Designing a minibinder against a DUF2528 domain-containing protein

Let us begin with a tryptophan. It sits in a strand of our target, a DUF2528 domain-containing protein from Burkholderiales, and it shares the binding site with other aromatic rings, several aspartates and loops rich in small residues. Facing it is a helical minibinder of 70 residues.

Here is the target: MPFHFFDAEQLPVPGSSAASVFYPFCEWTPDDQPDATVDESHPMNRFICSWLASDVDDPERCQEIVEAVADLEAGTCPQWFADGDAWCVNLTPEGVQFNASNIGPEDTDWWDQPEGRFSLAVVKDALLKWQAFLG

And here is the starting design: SRLVMETFNDILPEIVIAVKFARKKGYTDEQLRDYILQRLEQLKDEYGLTDEDVQELYDMYLEKFDIEPN

Structure prediction before any mutation:
């Protein structure tokens, strides 16, 4: 699963003369189409890449979640809830569910969305690669 | 409305990133308000938003990020 990690330039702020600030960002393309135009609606981009950039944007937070994944795999906890600014992500040994952080389960079509579900292995792979990028 | 809520959730991750980095640079609440409004106006046609929808989204983002209203 090819990820493209890069430092993205800060969005323009009207009237600002400040030097550009870069933040870590990621995009994903299918293994058999690594040069394709990025499909932002693809679940890997819509959920995983979006989450990493918005809510897992520093090494300490990333390490915390990697350790939670290890605990889930070892069976020492049944669930770990990653509550972030943009996403609420429920991690379990059986899978990972993404939901919008501002909406409860009964209030949104976002809750329990099939496209927002991933195996723990897919999320673990993304986290480890992102962690290596963040340094 | 459903359109407003779906739009809010769809662009929220982008806005989270922008607000976080702008605040690290010391941008004022006025600058954040200007950014959010400008971005929503840029996206207005893409999401099929009315002027009223843009105002509602703007207010929702200010509340989400605890940005002092005008």
């Amino acid at each position: 699963m090819p990820f493209h990690f890069f430092d993205a330039e800060q969005l323009p702020v009207p009237g600002s003369s400040a030097a550009s600030v870069f933040y870590p960002f990621c995009e994903w393309t299918p293994d058999d189409q690594p040069d394709a135009t990025v499909d932002e609606s693809h679940p890997m981009n819509r959920f995983i890449c979006s989450w990493l950039a918005s809510d897992v944007d520093d090494p300490e937070r990333c390490q915390e979640i990697v350790e939670a994944v290890a605990d889930l795999e070892a069976g020492t906890c049944p669930q770990w809830f990653a509550d972030g600014d943009a996403w609420c992500v429920n991690l379990t040994p059986e899978g990972v569910q993404f939901n919008a952080s501002n909406i409860g389960p009964e209030d949104t079509d976002w809750w329990d969305q099939p496209e927002g579900r991933f195996s723990l292995a897919v999320v673990k792979d993304a986290l480890l690669k992102w962690q290596a990028f963040l340094g | 409305s459903r359109l407003v809520m779906e739009t809010f959730n769809d662009i929220l991750p982008e806005i989270v990133i922008a607000v976080k980095f702008a605040r690290k640079k010391g941008y004022t609440d006025e600058q954040l308000r200007d950014y959010i409004l400008q971005r929503l106006e840029q996206l207005k046609d893409e999401y099929g938003l009315t002027d009223e929808d843009v105002q509602e989204l703007y207010d929702m983002y200010l509340e989400k990020f605890d940005i002092e209203p005008n």

Every structure and binding effect we discuss is a computed prediction, and none is a laboratory measurement.

That tryptophan is the target's W87, and the binder's first helix lies across it. Along this helix, P13 rests on target A86 and W87, V16 on S54, D85 and A86, and I17 on Y23, F25, A53 and S54, while K20 pairs with target D57 and D85. The binder's next loop and second helix meet the target's stretch from L11 to A18, and its third helix supplies K64. We compare each mutant with the running best, which at first is the starting design.

1. We start with Y27F, in the loop after the binder's first helix, where the tyrosine leans on target V13 and A18. The predicted effect on binding is essentially nil, so we keep the starting design. The phenylalanine still touches V13 but lets go of A18. In this design, neither the hydroxyl nor the A18 contact seems to add much.

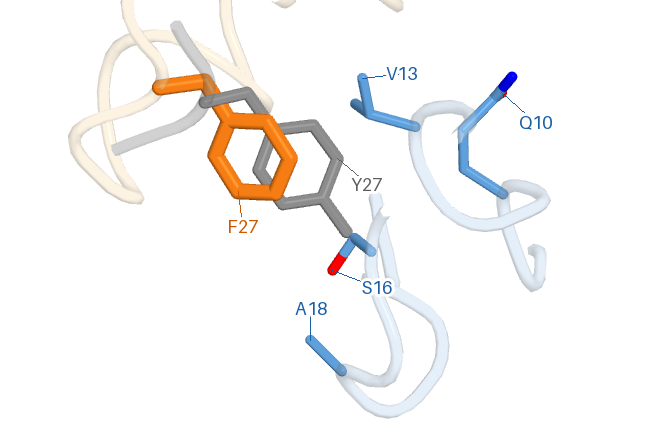
Y27F is shown with the old side chain in gray, the new one in orange, and target Q10, V13, S16 and A18 in blue. Each close-up shows one of several predicted models, with close polar atoms joined by dashes; the text counts only contacts that most of the models share.

2. Next comes E14W, in the first helix, where the glutamate has no lasting contact with the target. Relative to the running best, the edit makes the modelled interaction stronger, and we carry it forward. The tryptophan lies against target F25. Further along the helix, binder K20 and F21 now press on target D57, and binder K24 forms a salt bridge with it. The gain could come from the new ring, from those other contacts, or from removing a negative charge that faces an acidic target.

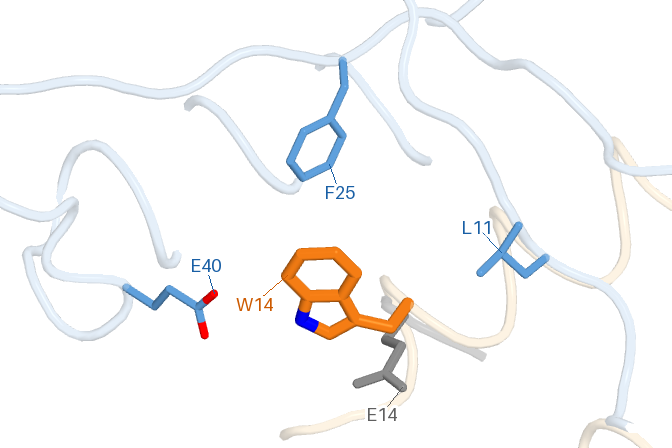
E14W is shown with target L11, F25 and E40.

3. F8Y adds a hydroxyl to a ring early in the first helix, one that rests on target N102. Against the running best, this mutant is predicted to be a better binder, so Y8 joins W14. The tyrosine rests on the same N102. A more polar ring may suit that asparagine's surroundings, but no new hydrogen bond appears, and the contacts do not explain the gain.

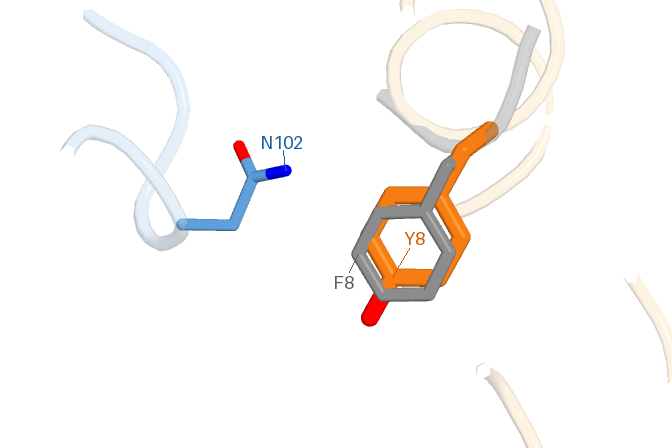
F8Y is shown beside target N102.

4. With W14L we exchange the binder's tryptophan, which in the current model touches target Y23 and F25, for a smaller hydrophobic side chain. The computed hold on the target is about as strong as in the running best, and W14 stays. The leucine makes no consistent contact, yet little is lost. This suggests that the earlier gain owes more to removing the glutamate than to adding a ring.

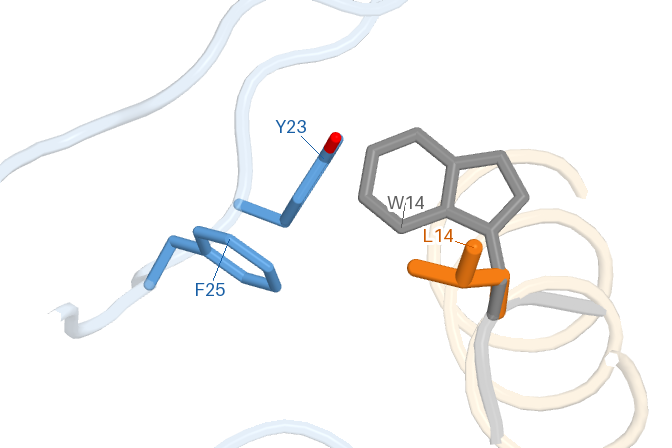
W14L is shown with target Y23 and F25.

5. We move to the third helix for K64N. Here the lysine donates a hydrogen bond to the backbone of target D85. The predicted effect on binding is unfavorable, so we keep K64. The asparagine finds no regular partner on the target. It can form hydrogen bonds too, but it is probably too short to span this gap, and it brings no positive charge to an acidic neighborhood.

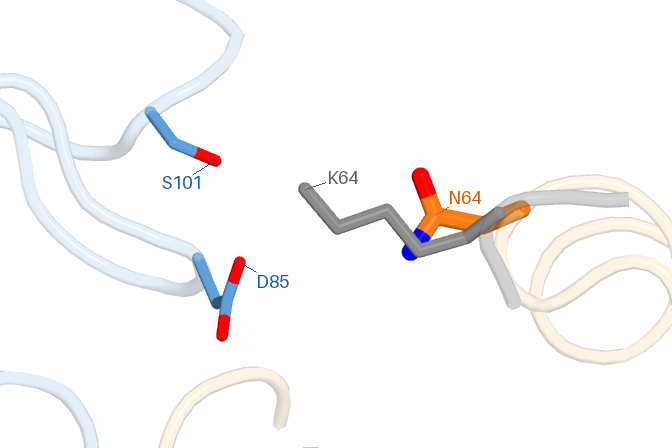
K64N is shown with target D85 and S101.

6. Now take P13T, in the middle of the first helix, where the proline nestles against target A86 and W87. The edit makes the predicted interaction far weaker than in the running best, and P13 stays. The binder can no longer be placed reliably on the target, so we have no new contacts to read. Plausibly, the compact, nonpolar ring fits against the tryptophan in a way that a branched, polar threonine cannot. Proline may also give the helix a bend that suits this surface.

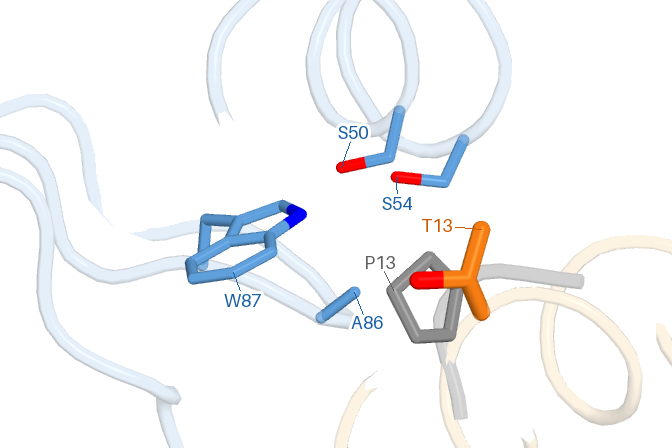
P13T is shown with target S50, S54, A86 and W87.

7. K20Y sits two turns further along. The lysine forms salt bridges with target D57 and D85, lies against D57, and hydrogen-bonds to the backbone of S54. We get a much poorer predicted binder than the running best, so K20 remains. No trustworthy arrangement of the complex emerges. The likely reason is that a flexible, positive side chain suits this cluster of carboxylate and carbonyl oxygens, while a bulky, neutral ring cannot pair with their charges.

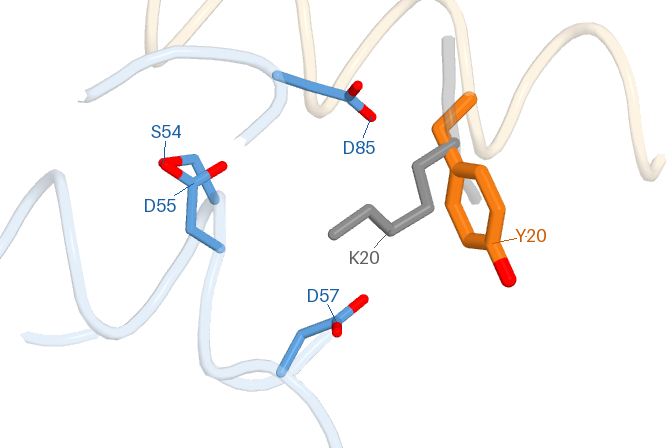
K20Y is shown with target S54, D55, D57 and D85.

8. Over on the second helix, Q38A trims a glutamine that touches target V13. In this mutant, modelled binding is about as strong as in the running best, which we leave unchanged. Alanine still reaches V13, so the glutamine's amide appears to contribute little against this nonpolar patch.

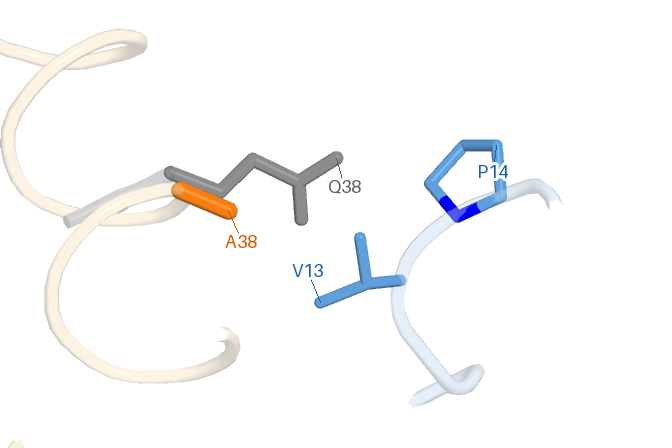
Q38A is shown with target V13 and P14.

9. Q31Y lies near the start of the same helix, where the glutamine only grazes target S16, S17 and A18. The computed effect on binding is about neutral, and we keep Q31. The tyrosine settles against target V13 and A18, but binder K20 loses its salt bridge to target D85, and binder K25 loses touch with target A19. The gains and losses may simply cancel.

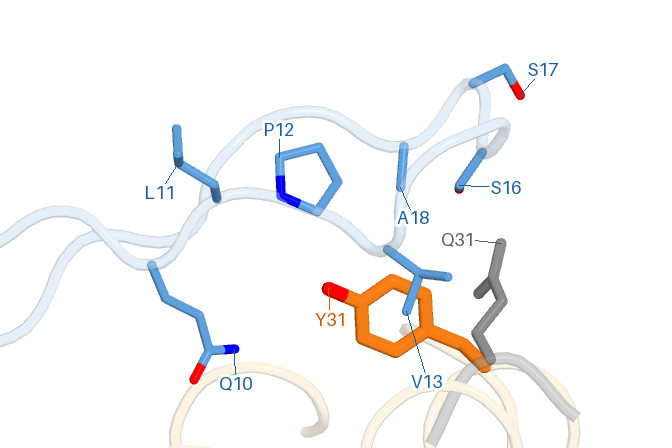
Q31Y is shown with nearby target residues, including V13, S16, S17 and A18.

10. Back in the binder's loop, we have Y27E. In the running best, this tyrosine lies against target A18 and V21 and hydrogen-bonds to the backbone of A19. The edit makes the expected interaction much weaker, so Y27 stays. The glutamate holds on to nothing consistently, and the losses spread: binder F21 and K24 part from target D57, and binder K25 from target A19. Since phenylalanine is tolerated in the starting design, the ring is probably what matters, and a negative charge is a poor match for these small nonpolar residues.

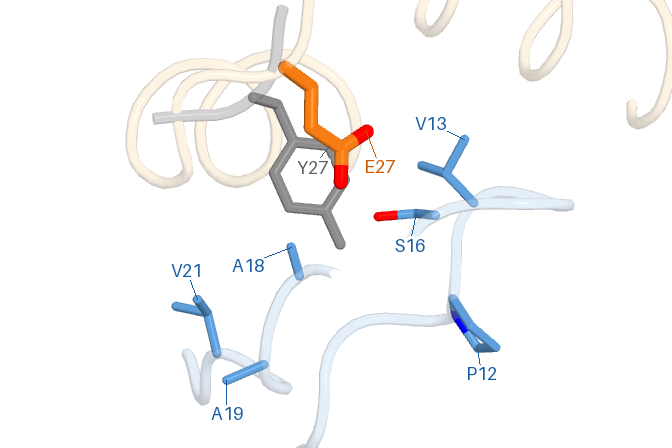
Y27E is shown with nearby target residues, including V13, A18, A19 and V21.

11. A18N changes the binder's own A18, a first-helix residue that just brushes target Q10. The mutant is predicted to bind about as well as the running best, and the alanine stays. The asparagine makes fuller contact with Q10, but perhaps that only repays the cost of taking water away from the polar groups.

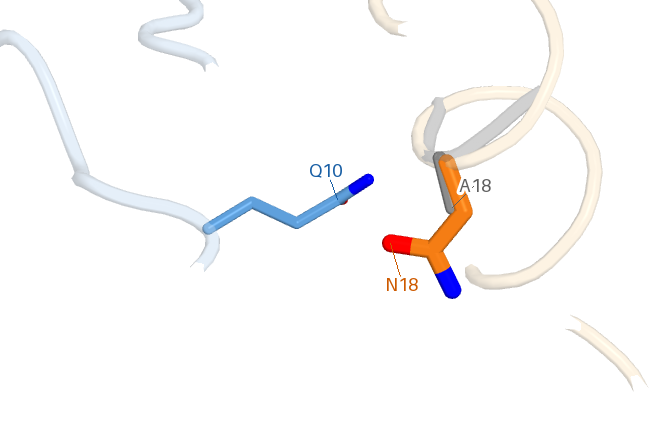
A18N is shown beside target Q10.

12. Now consider V16H, between P13 and K20 on the same helical face. The valine is tucked against target S54, D85 and A86. In this mutant, predicted binding is far weaker than in the running best, so we retain V16. The modelling yields no dependable position for the binder. We can infer that the space suits a small hydrophobic side chain, and that a larger, polar imidazole may keep the helix from seating.

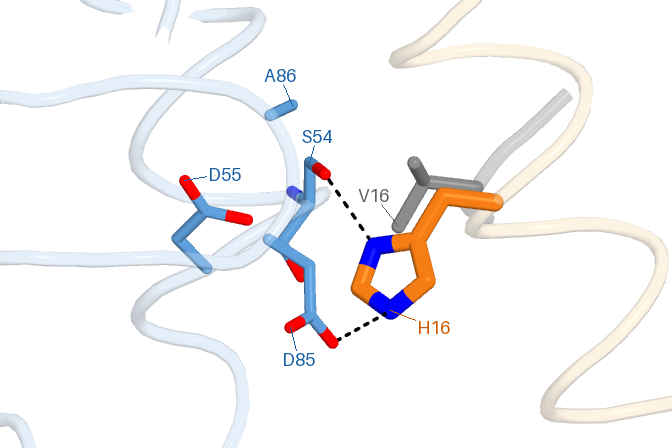
V16H is shown with target S54, D55, D85 and A86.

13. Q38Y returns us to the second-helix glutamine that touches target V13. The predicted effect on binding is favorable, and Y38 joins Y8 and W14 in the running best. The tyrosine covers target P14 as well as V13, although binder K20 gives up its salt bridge with target D85. Aromatic rings often sit well against proline, so the gain probably comes from nonpolar surface that glutamine and alanine cover less well.

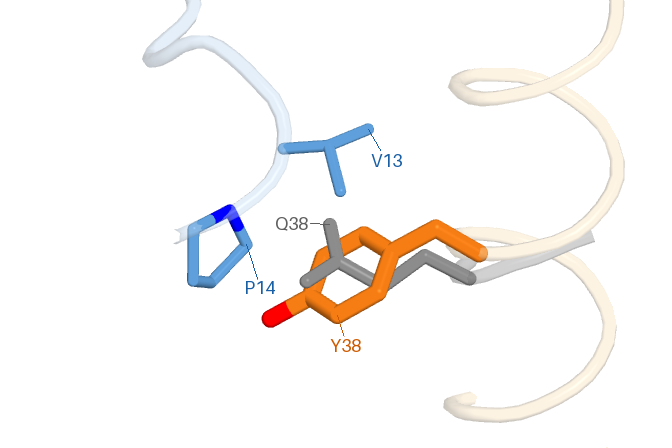
Q38Y is shown with target V13 and P14.

14. Y38F removes the hydroxyl from that tyrosine, which lies over target V13 and P14. Relative to the running best, the modelled interaction is neither clearly stronger nor clearly weaker, and Y38 stays. Phenylalanine keeps the same partners, which supports the idea that the ring does the work here.

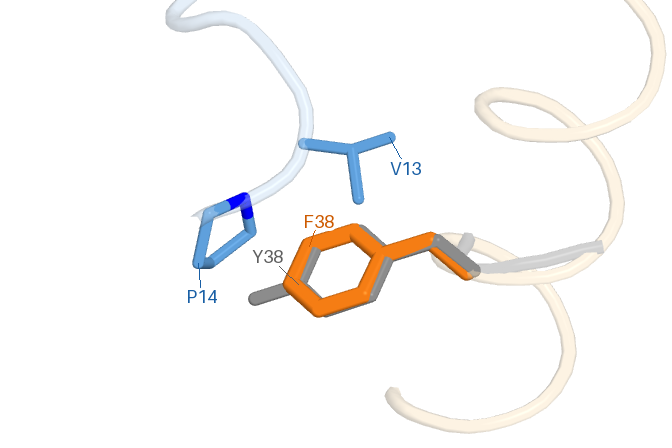
Y38F is shown with target V13 and P14.

15. We meet W14L again, now with Y38 in place and the first-helix tryptophan touching target F25. The prediction is an essentially unchanged binder, so the running best keeps W14. Once more the leucine has no persistent contact. Seeing this in another background strengthens our inference that the contact between W14 and target F25 is dispensable.

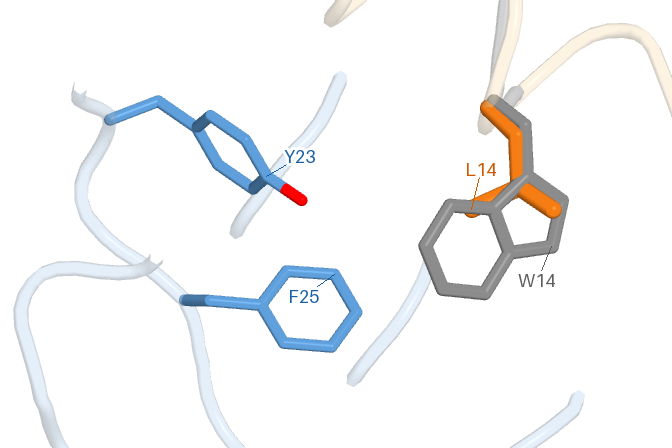
W14L is shown with target Y23 and F25.

16. Y35Q replaces a second-helix tyrosine that leans on target Q10 and V13. The computed grip on the target is about as strong as in the running best, and we keep Y35. The glutamine stays against Q10, leaves V13 and hydrogen-bonds to the backbone of target L11, while binder K20 regains its salt bridge with target D85. Polar contacts seem to make up for the missing ring.

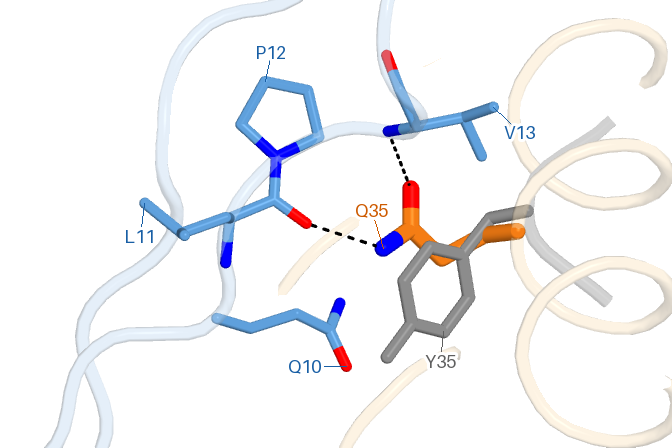
Y35Q is shown with target Q10, L11, P12 and V13.

17. K20Y also comes up with Y38 in place. Here the first-helix lysine lies against target D57, forms a salt bridge with it, and hydrogen-bonds to the backbone of S54. The predicted effect on binding is strongly unfavorable, and K20 stays. Again the binder has no reliable placement. Because this running best already lacks the bridge to D85, the penalty more likely reflects losing the D57 and S54 interactions, or crowding the site with a ring.

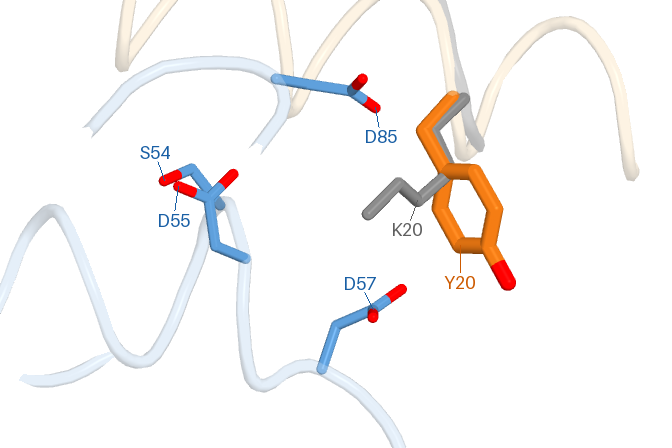
K20Y is shown with target S54, D55, D57 and D85.

So the best design overall carries F8Y, E14W and Q38Y. It is predicted to bind far better than the starting design, and its interface is modelled with confidence.

Here is its sequence: SRLVMETYNDILPWIVIAVKFARKKGYTDEQLRDYILYRLEQLKDEYGLTDEDVQELYDMYLEKFDIEPN

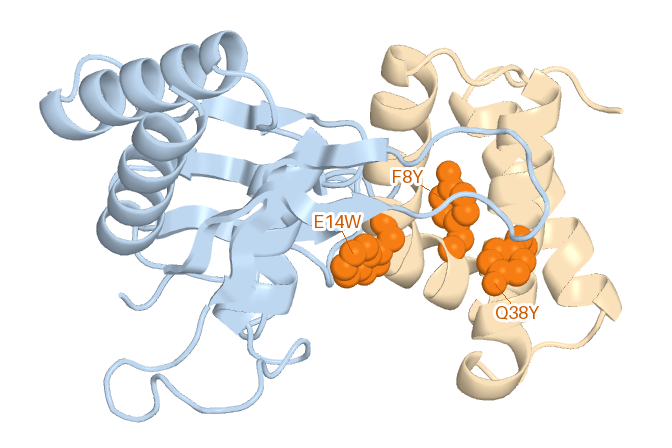
The whole final complex is shown with the target in pale blue, the binder in pale orange, and the side chains that differ from the start as orange spheres.

What, then, does this target want from a binder? The predictions favor a first helix that presents proline at position 13 to target A86 and W87, a compact hydrophobic residue such as valine at 16, and lysine at 20 for target D57 and the backbone of S54. Binder N9, L12, I17, F21, K24 and K25 also line the interface, though no mutant tests them. Beyond that helix, the predictions favor an aromatic ring at 27 against the target's loop, another at 38 over target V13 and P14, and a lysine at 64 that can reach the backbone of target D85.

At the margins, the predictions prefer tyrosine to phenylalanine at binder position 8, and a hydrophobic residue to glutamate at 14, where leucine serves about as well as tryptophan. Positions 18, 31 and 35 tolerate the alternatives we have seen, so a new contact does not by itself mean stronger predicted binding. They count against glutamate at 14 and asparagine at 64, and most heavily against threonine at 13, histidine at 16, tyrosine at 20 and glutamate at 27.